Q: The target is the Ras-GEF domain of mouse Rap guanine nucleotide exchange factor-like 1: EPEDVANHLTAFHWELFRCVHELEFVDYVFHGERGRRETANLELLLQRCSEVTHWVATEVLLCEAPGKRVQLLKKFIKIAAICKQNQDLLSFYAVVMGLDNAAVSRLRLTWEKLPGKFKNLFRKFEGLTDPCRNHKSYREVISKMKPPLIPFVPLILKDLTFLHEGSKTLVDGLVNIEKLHSVAEKVRTIRKYRSRPLCLDMEASPHHLQTKAYVRQFQVIDNQNHLFELSYKLEAN

The starting binder is a nanobody, numbered sequentially along its chain: QLQLVESGGGLVQAGGSMRLSCAASRNISNDAMGWHRQAPGKQRELVAKIGSRSTEYADSVKGRFTISRDNTKNTVYLQMNSLKVEDTAVYYCAAEDLFGVETYWGQGTQVTVSS

Structure prediction before any mutation:
């Protein structure tokens, strides 16, 4: 049920995203400040993104039957596509990056059995997550989207870090208005992304409660050497 | 938590070649790795970046420098050919974590190109 899983991922990640206070983004970048504010909700969201990525890799690598493993790849590609349709770029990115994990991508025999339709779709998704040219493909896609949406939050943090390190907050003891304006524009963009409610019909699925519990309780292997050990057992070459 | 150690720098004549190495303390197969350089009095600039699927080069080094990696050795290389005096700088190895939120830096290695 790729649609059911994707919608529950989006619903959960939307709630996490809404819980992140705007100032957490600023405080995260200005870390080390005396009396610093808590960034716990933002850190939880970032931890969740890592969990999704490693969940995808873990599930593929624990699937010992080759035919089932190919079907699992198809399911994850469908999940990514539906997350993108939901305008949930955080989940989309996390799933694609899980399939791109070196331990997964090296499974040549498994990937070769994937139908060409899914191979082509995945290549398109990899293009959207390509970091080249300052994430040009991603930035073009998100610039055309209307709220509500869940952005790829790590890139927002990278942009804010670049702004912070590229200019002084105080110039000759005075507030740097240009830097503050740039930071405020980023915060305003985040506010825009979540300015409208995100509504998904998850109760139409016969297993919605089971799926809701499942996506909240992923068991993941996040040690890359362990992931490689599993990978080599599946395909030695 | 990631340590990066550069090696291979030194003095070379203009037109010459040099290969830099960067050893990582953990598996870097999923990391975006890169080389940056900083000439005296200038800002640090990207030289080359290698991800899982792609490479990127600064215009000033395109066609002369090649970035590569050996994931079995957790090592990244920068092959520098047709070196110019303006390539003189401290070269730093960099790694970005899985989502690019954190960047880790090596201590740098000096490359000096004499005319």
């Amino acid at each position: 049920e790729p649609e059911d899983v994707a919608n529950h991922l989006t619903a959960f990640h939307w709630e996490l995203f809404r819980c992140v206070h705007e100032l957490e983004f600023v405080d995260y970048v200005f870390h080390g400040e005396r009396g610093r504010r808590e960034t716990a909700n933002l850190e939880l969201l970032l931890q969740r993104c890592s969990e999704v990525t490693h969940w995808v890799a873990t599930e593929v690598l624990l699937c010992e039957a080759p035919g089932k493993r190919v079907q699992l790849l198809k399911k994850f590609i469908k999940i990514a596509a539906i997350c993108k349709q939901n305008q949930d770029l955080l989940s989309f990115y996390a799933v694609v990056m899980g399939l791109d994990n070196a331990a997964v991508s090296r499974l040549r025999l498994t990937w070769e059995k994937l139908p060409g339709k899914f191979k082509n779709l995945f290549r398109k998704f990899e293009g959207l997550t390509d970091p080249c040219r300052n994430h040009k493909s991603y930035r073009e896609v998100i610039s055309k989207m209307k709220p509500p949406l869940i952005p790829f939050v790590p890139l927002i943090l990278k942009d804010l870090t670049f702004l912070h390190e590229g200019s002084k907050t105080l110039v000759d003891g005075l507030v740097n208005i240009e830097k503050l304006h740039s930071v405020a524009e980023k915060v305003r963009t985040i506010r825009k992304y979540r300015s409208r409610p995100l509504c998904l019909d998850m109760e139409a699925s016969p297993h919605h409660l089971q799926t809701k519990a499942y996506v909240r309780q992923f068991q993941v292997i996040d040690n890359q050497n362990h992931l490689f050990e599993l990978s080599y057992k599946l395909e030695a070459n | 938590q990631l340590q990066l150690v550069e090696s291979g720098g030194g003095l070379v004549q203009a037109g010459g070649s040099m290969r830099l190495s960067c050893a990582a303390s953990r598996n870097i197969s999923n990391d975006a790795m890169g080389w940056h350089r900083q000439a005296p009095g200038k800002q640090r600039e990207l030289v080359a970046k290698i991800g899982s699927r792609s490479t990127e080069y600064a215009d000033s080094v395109k066609g002369r420098f090649t970035i590569s990696r050996d994931n079995t050795k957790n090592t990244v290389y920068l092959q520098m050919n047709s070196l110019k005096v303006e390539d003189t700088a401290v070269y730093y190895c960099a790694a970005e974590d899985l989502f690019g939120v954190e960047t880790y830096w090596g201590q740098g290695t000096q490359v000096t190109v004499s005319s």

Where do they meet?

A: Every structure and binding verdict here comes from computation, not experiment. The site is mostly helical. The binder's CDR1 lies against target Asn101, Gln224 and Phe228, while CDR2 reaches target Asp100 and Glu126. In CDR3, Glu96 pairs with target Lys158, and Leu98, Phe99 and Val101 cover a largely nonpolar target patch including Tyr28, Cys49, Met97 and Pro154.

Q: What happens with serine in place of the binder's Gly51?

A: Predicted binding is greatly improved, and this becomes the current lead. Glycine at this CDR2 position has no lasting contact, whereas serine hydrogen-bonds to target Asp130 and rests against Pro131. Its small hydroxyl group probably helps fasten CDR2 to this target loop.

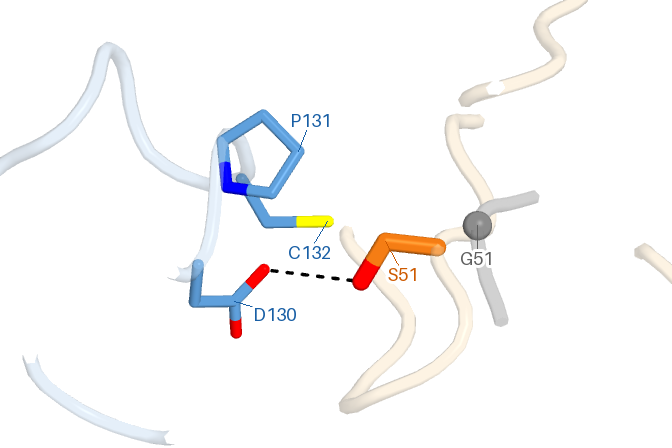
Serine (orange) in place of Gly51 (gray), with target Asp130, Pro131 and Cys132 in blue. Here and below, any dashes link polar atoms that lie close in one sampled model; only those that persist from model to model count as bonds in the text.

Q: And serine in place of Phe99, in CDR3?

A: That is predicted to weaken binding, so phenylalanine stays. Its ring touches target Cys49, Ser50, Thr53, Phe152 and Pro154, of which serine keeps only Pro154. A small polar side chain likely leaves this patch poorly covered.

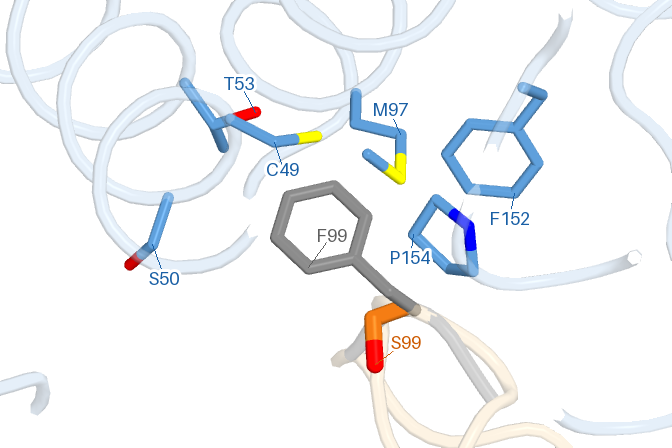
Serine in place of Phe99, with target Cys49, Phe152 and Pro154.

Q: What about leucine in place of Phe99?

A: It is predicted to be tolerated, with no real gain, so the current lead stands. Leucine keeps target Cys49 and Pro154 and reaches Leu46, giving up the ring's other contacts. Hydrophobic bulk seems to matter here more than aromaticity.

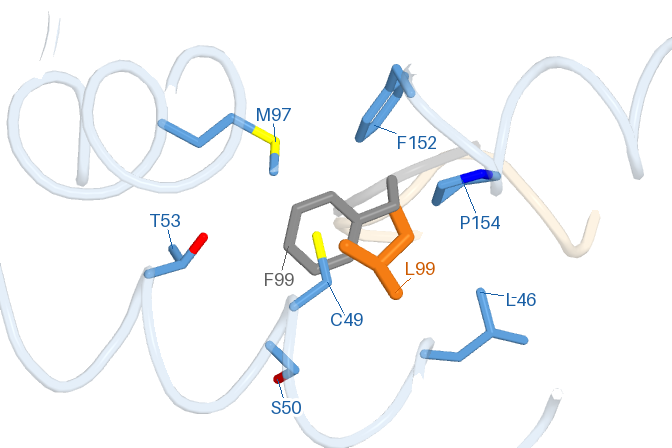
Leucine in place of Phe99, with target Leu46, Cys49 and Pro154.

Q: How about phenylalanine in place of Asp31, valine in place of Ala32 and arginine in place of Glu102?

A: Together they are predicted to be severely damaging, and they are dropped. In CDR1, neither residue at 31 holds a contact, and valine touches target Pro131 as alanine does. In CDR3, arginine loses glutamate's faint contact with target Tyr28. The bond from binder Ser51 to target Asp130 also disappears, which may contribute, but no single replacement can be blamed.

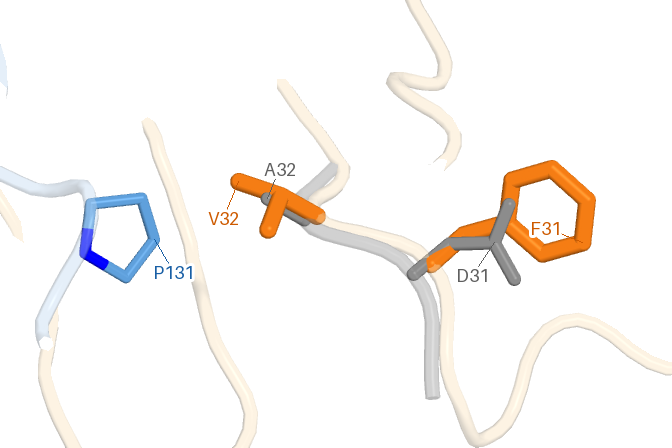
Valine in place of Ala32 and phenylalanine in place of Asp31, with target Pro131.

Q: What of arginine in place of Ser52, leucine in place of Phe99 and arginine in place of Glu102?

A: This step is predicted to strengthen binding, and all three enter the current lead. In CDR2, Ser52 hydrogen-bonds to target Asp100; the longer arginine bonds to that residue's backbone and to target Ser105, and leans on Ala102. Leu99 again meets target Leu46, Cys49 and Pro154, while Arg102 has no regular partner. Leucine alone is neutral in the earlier step, and the credit belongs to the combination.

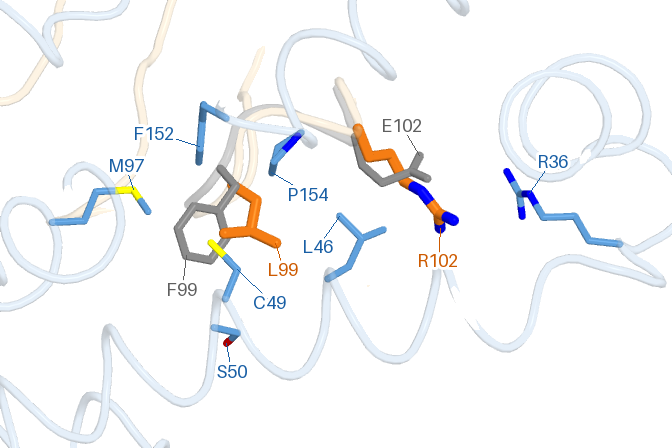
Leucine in place of Phe99 and arginine in place of Glu102, with target Arg36, Leu46, Cys49 and Pro154.

Q: And phenylalanine in place of the binder's Gly100?

A: It is predicted to destabilize the complex greatly, so glycine stays. Glycine only grazes target Lys158. Phenylalanine lies against target Leu46, Gln47 and Ser50, and its backbone bonds to Tyr28. However, binder Leu99 loses target Leu46 and Pro154, and binder Val101 loses target Tyr28. The ring apparently makes its contacts by displacing its CDR3 neighbours.

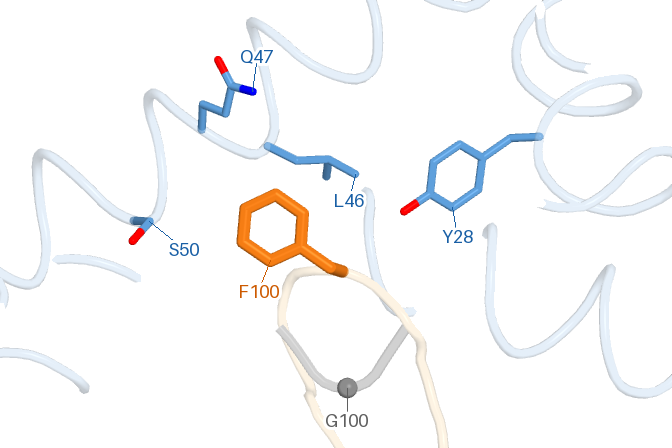
Phenylalanine in place of Gly100, the old binder overlaid on the new pose, with target Tyr28, Leu46, Gln47 and Ser50.

Q: What does tyrosine in place of the binder's Lys49 do?

A: It is predicted to be slightly advantageous and joins the current lead. This CDR2 lysine touches target Cys132 but sits near another positive charge, target Lys158. Tyrosine keeps Cys132 and adds Pro131, so less repulsion and extra packing may both help.

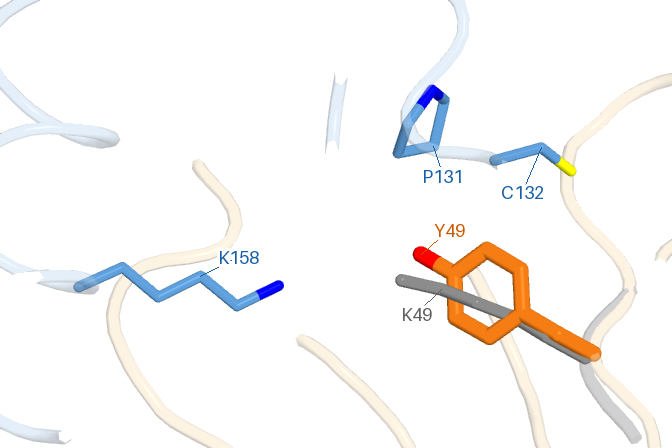
Tyrosine in place of Lys49, with target Pro131, Cys132 and Lys158.

Q: And alanine in place of the binder's Arg53?

A: Predicted binding is essentially unchanged, and arginine is retained. Its salt bridge to target Glu126 vanishes, and alanine makes no persistent contact. Binder Arg52 gains hydrogen bonds to target Thr129, which may compensate, or the bridge may simply be worth little.

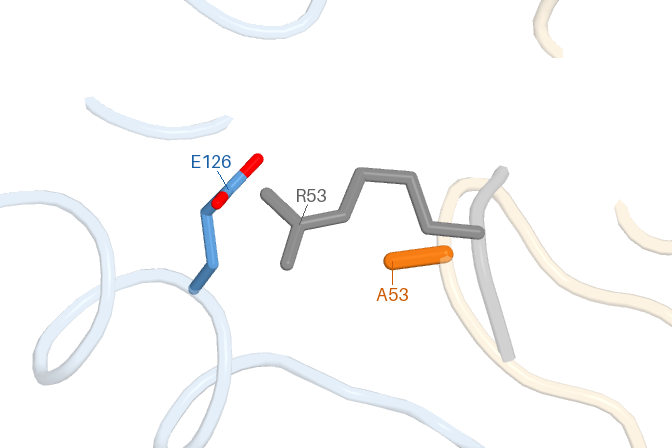
Alanine in place of Arg53, with target Glu126.

Q: What about leucine in place of Arg52, tryptophan in place of Leu99 and aspartate in place of Gly100?

A: The set is predicted to be tolerated, without displacing the current lead. Leu52 still touches target Asp100 but cannot form the salt bridge that arginine now makes. Trp99 spreads across the target patch, reaching Leu90, Tyr93, Ala94 and Phe152, and hydrogen-bonds to target Thr53. The new aspartate just brushes target Tyr28. Gains and losses might cancel, but this step cannot separate them.

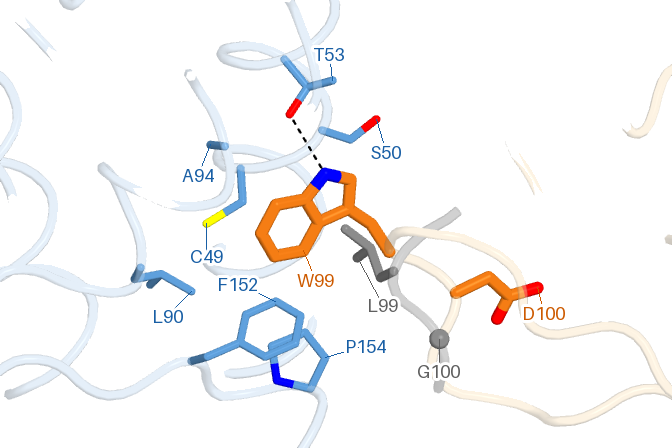
Tryptophan in place of Leu99 and aspartate in place of Gly100, with target Thr53, Leu90, Ala94 and Phe152.

Q: Suppose we have lysine in place of Tyr49, serine in place of Arg52 and phenylalanine in place of Leu99?

A: Predicted binding is reduced, so these reversions are not kept. Lys49 again sits near target Lys158, Ser52 offers target Asp100 a hydrogen bond instead of a salt bridge, and Phe99 resumes its earlier contacts. Renewed repulsion would fit the small benefit of tyrosine alone, though it may not explain the whole loss.

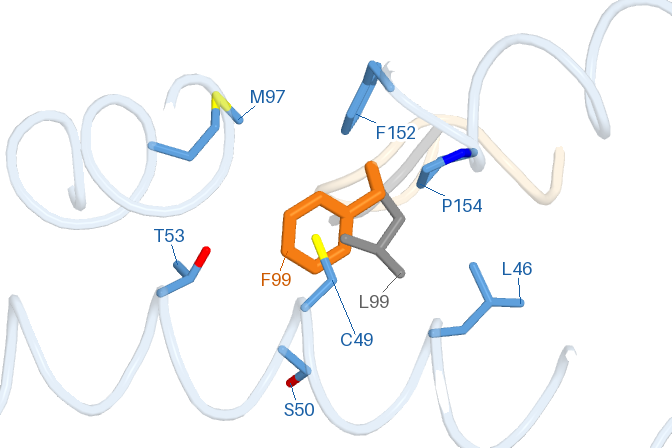
Phenylalanine in place of Leu99, with target Leu46, Cys49, Phe152 and Pro154.

Q: How does tyrosine in place of Arg52 fare?

A: Predicted binding stays about level, and the current lead remains. Tyrosine leaves target Asp100 and settles against Pro131. Binder Arg53 gains a salt bridge to target Asp130 but also nears the like-charged Arg123. The pairing with target Asp100 appears dispensable.

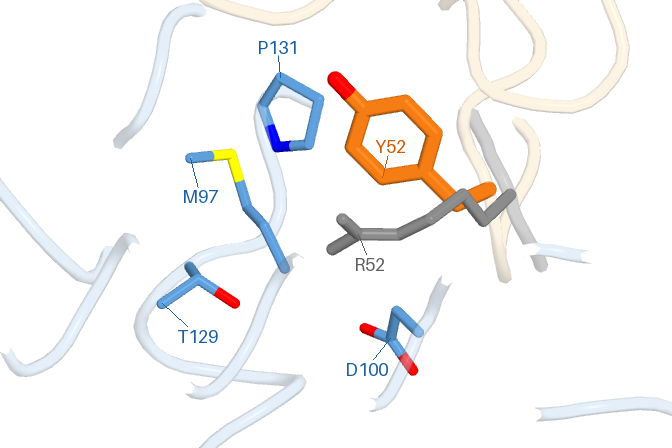
Tyrosine in place of Arg52, with target Asp100, Thr129 and Pro131.

Q: And aspartate in place of Glu96, in CDR3?

A: This replacement is predicted to be tolerated but is not carried forward. Both acids form a salt bridge with target Lys158, suggesting that the shorter side chain has enough reach.

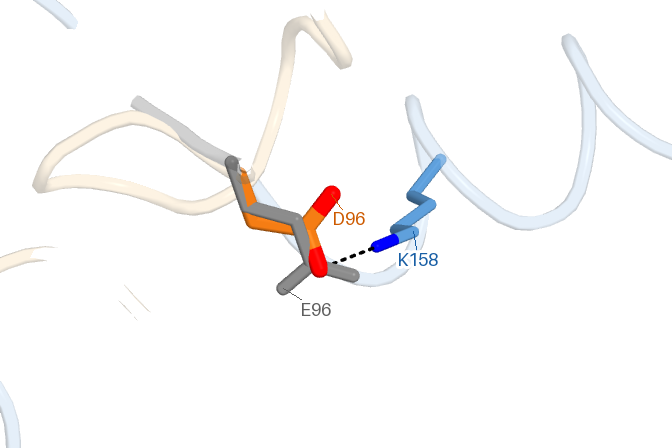
Aspartate in place of Glu96, with target Lys158.

Q: What about serine in place of Arg52, by itself?

A: It leaves predicted binding about the same, and arginine stays. Serine hardly reaches target Asp100, so that salt bridge is lost, as is the one from binder Arg53 to target Glu126. This argues against position 52 alone explaining either the earlier combined gain or the loss on triple reversion.

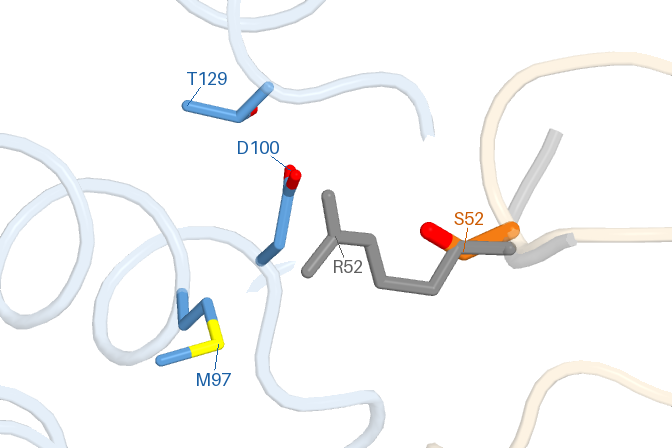
Serine in place of Arg52, with target Met97, Asp100 and Thr129.

Q: What follows from lysine in place of Arg52, aspartate in place of Glu56 and isoleucine in place of Leu98?

A: The trio is predicted to be neutral and is not adopted. Lysine hydrogen-bonds to target Ser105 and the Asp100 backbone. In CDR2, Asp56 loses glutamate's bond to the backbone of target Arg133, keeping only a glancing touch. Isoleucine, like leucine, merely skims target Thr53 and Met97. These conservative changes seem acceptable, at least together.

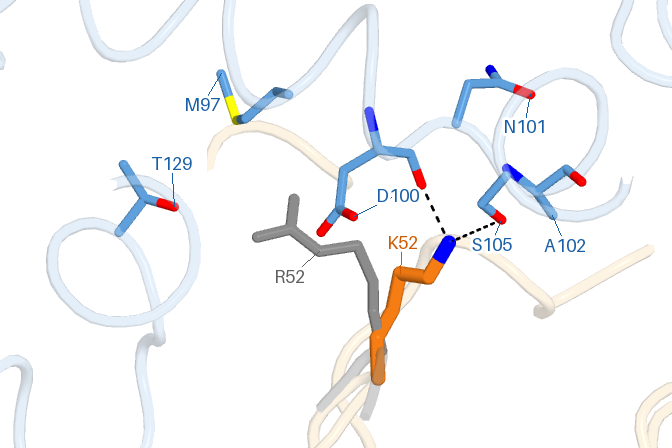
Lysine in place of Arg52, with target Asp100, Ala102 and Ser105.

Q: And histidine in place of Arg52?

A: Predicted binding is practically unchanged, so the current lead holds. Histidine rests against target Asp100 without the salt bridge, again suggesting a permissive position.

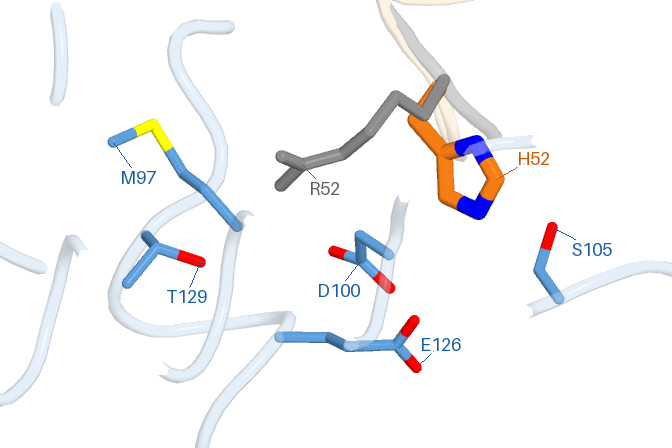
Histidine in place of Arg52, with target Asp100, Ser105 and Glu126.

Q: Which design is best overall?

A: The one reached when tyrosine enters at position 49: QLQLVESGGGLVQAGGSMRLSCAASRNISNDAMGWHRQAPGKQRELVAYISRRSTEYADSVKGRFTISRDNTKNTVYLQMNSLKVEDTAVYYCAAEDLLGVRTYWGQGTQVTVSS

It carries tyrosine in place of Lys49, serine in place of Gly51, arginine in place of Ser52, leucine in place of Phe99 and arginine in place of Glu102. Predicted binding is greatly improved over the start, and the interface is modelled with confidence.

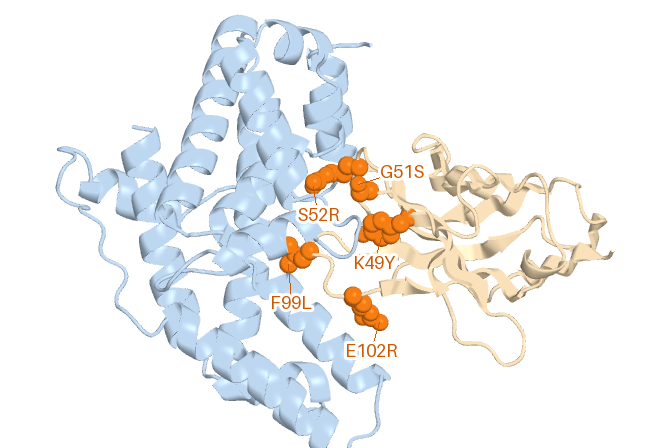
The whole final complex, with the target pale blue, the binder pale orange and side chains differing from the start as orange spheres.

Q: So what does this target want from a binder?

A: The predictions favor a CDR2 fitted to the target loop from Asp130 to Arg133. Serine at binder position 51 gives the clearest gain, and tyrosine at 49 is slightly preferable to lysine. In CDR3, they favor a sizeable hydrophobic residue at 99, such as leucine or phenylalanine, beside Val101 on target Tyr28 and Pro154. Either acid at 96 can pair with target Lys158. CDR1 holds target Gln224 and Phe228 through Asn27, Ser29 and Asn30, though no step varies these. Binder position 52 accepts diverse side chains, and 53 accepts alanine, despite their salt bridges.

The predictions disfavor a small polar residue at 99, a bulky ring at 100, and the combination of Phe31, Val32 and Arg102. Both large losses coincide with broken contacts elsewhere on the binder, so a new side chain is best judged by what its neighbours keep as well as by what it touches.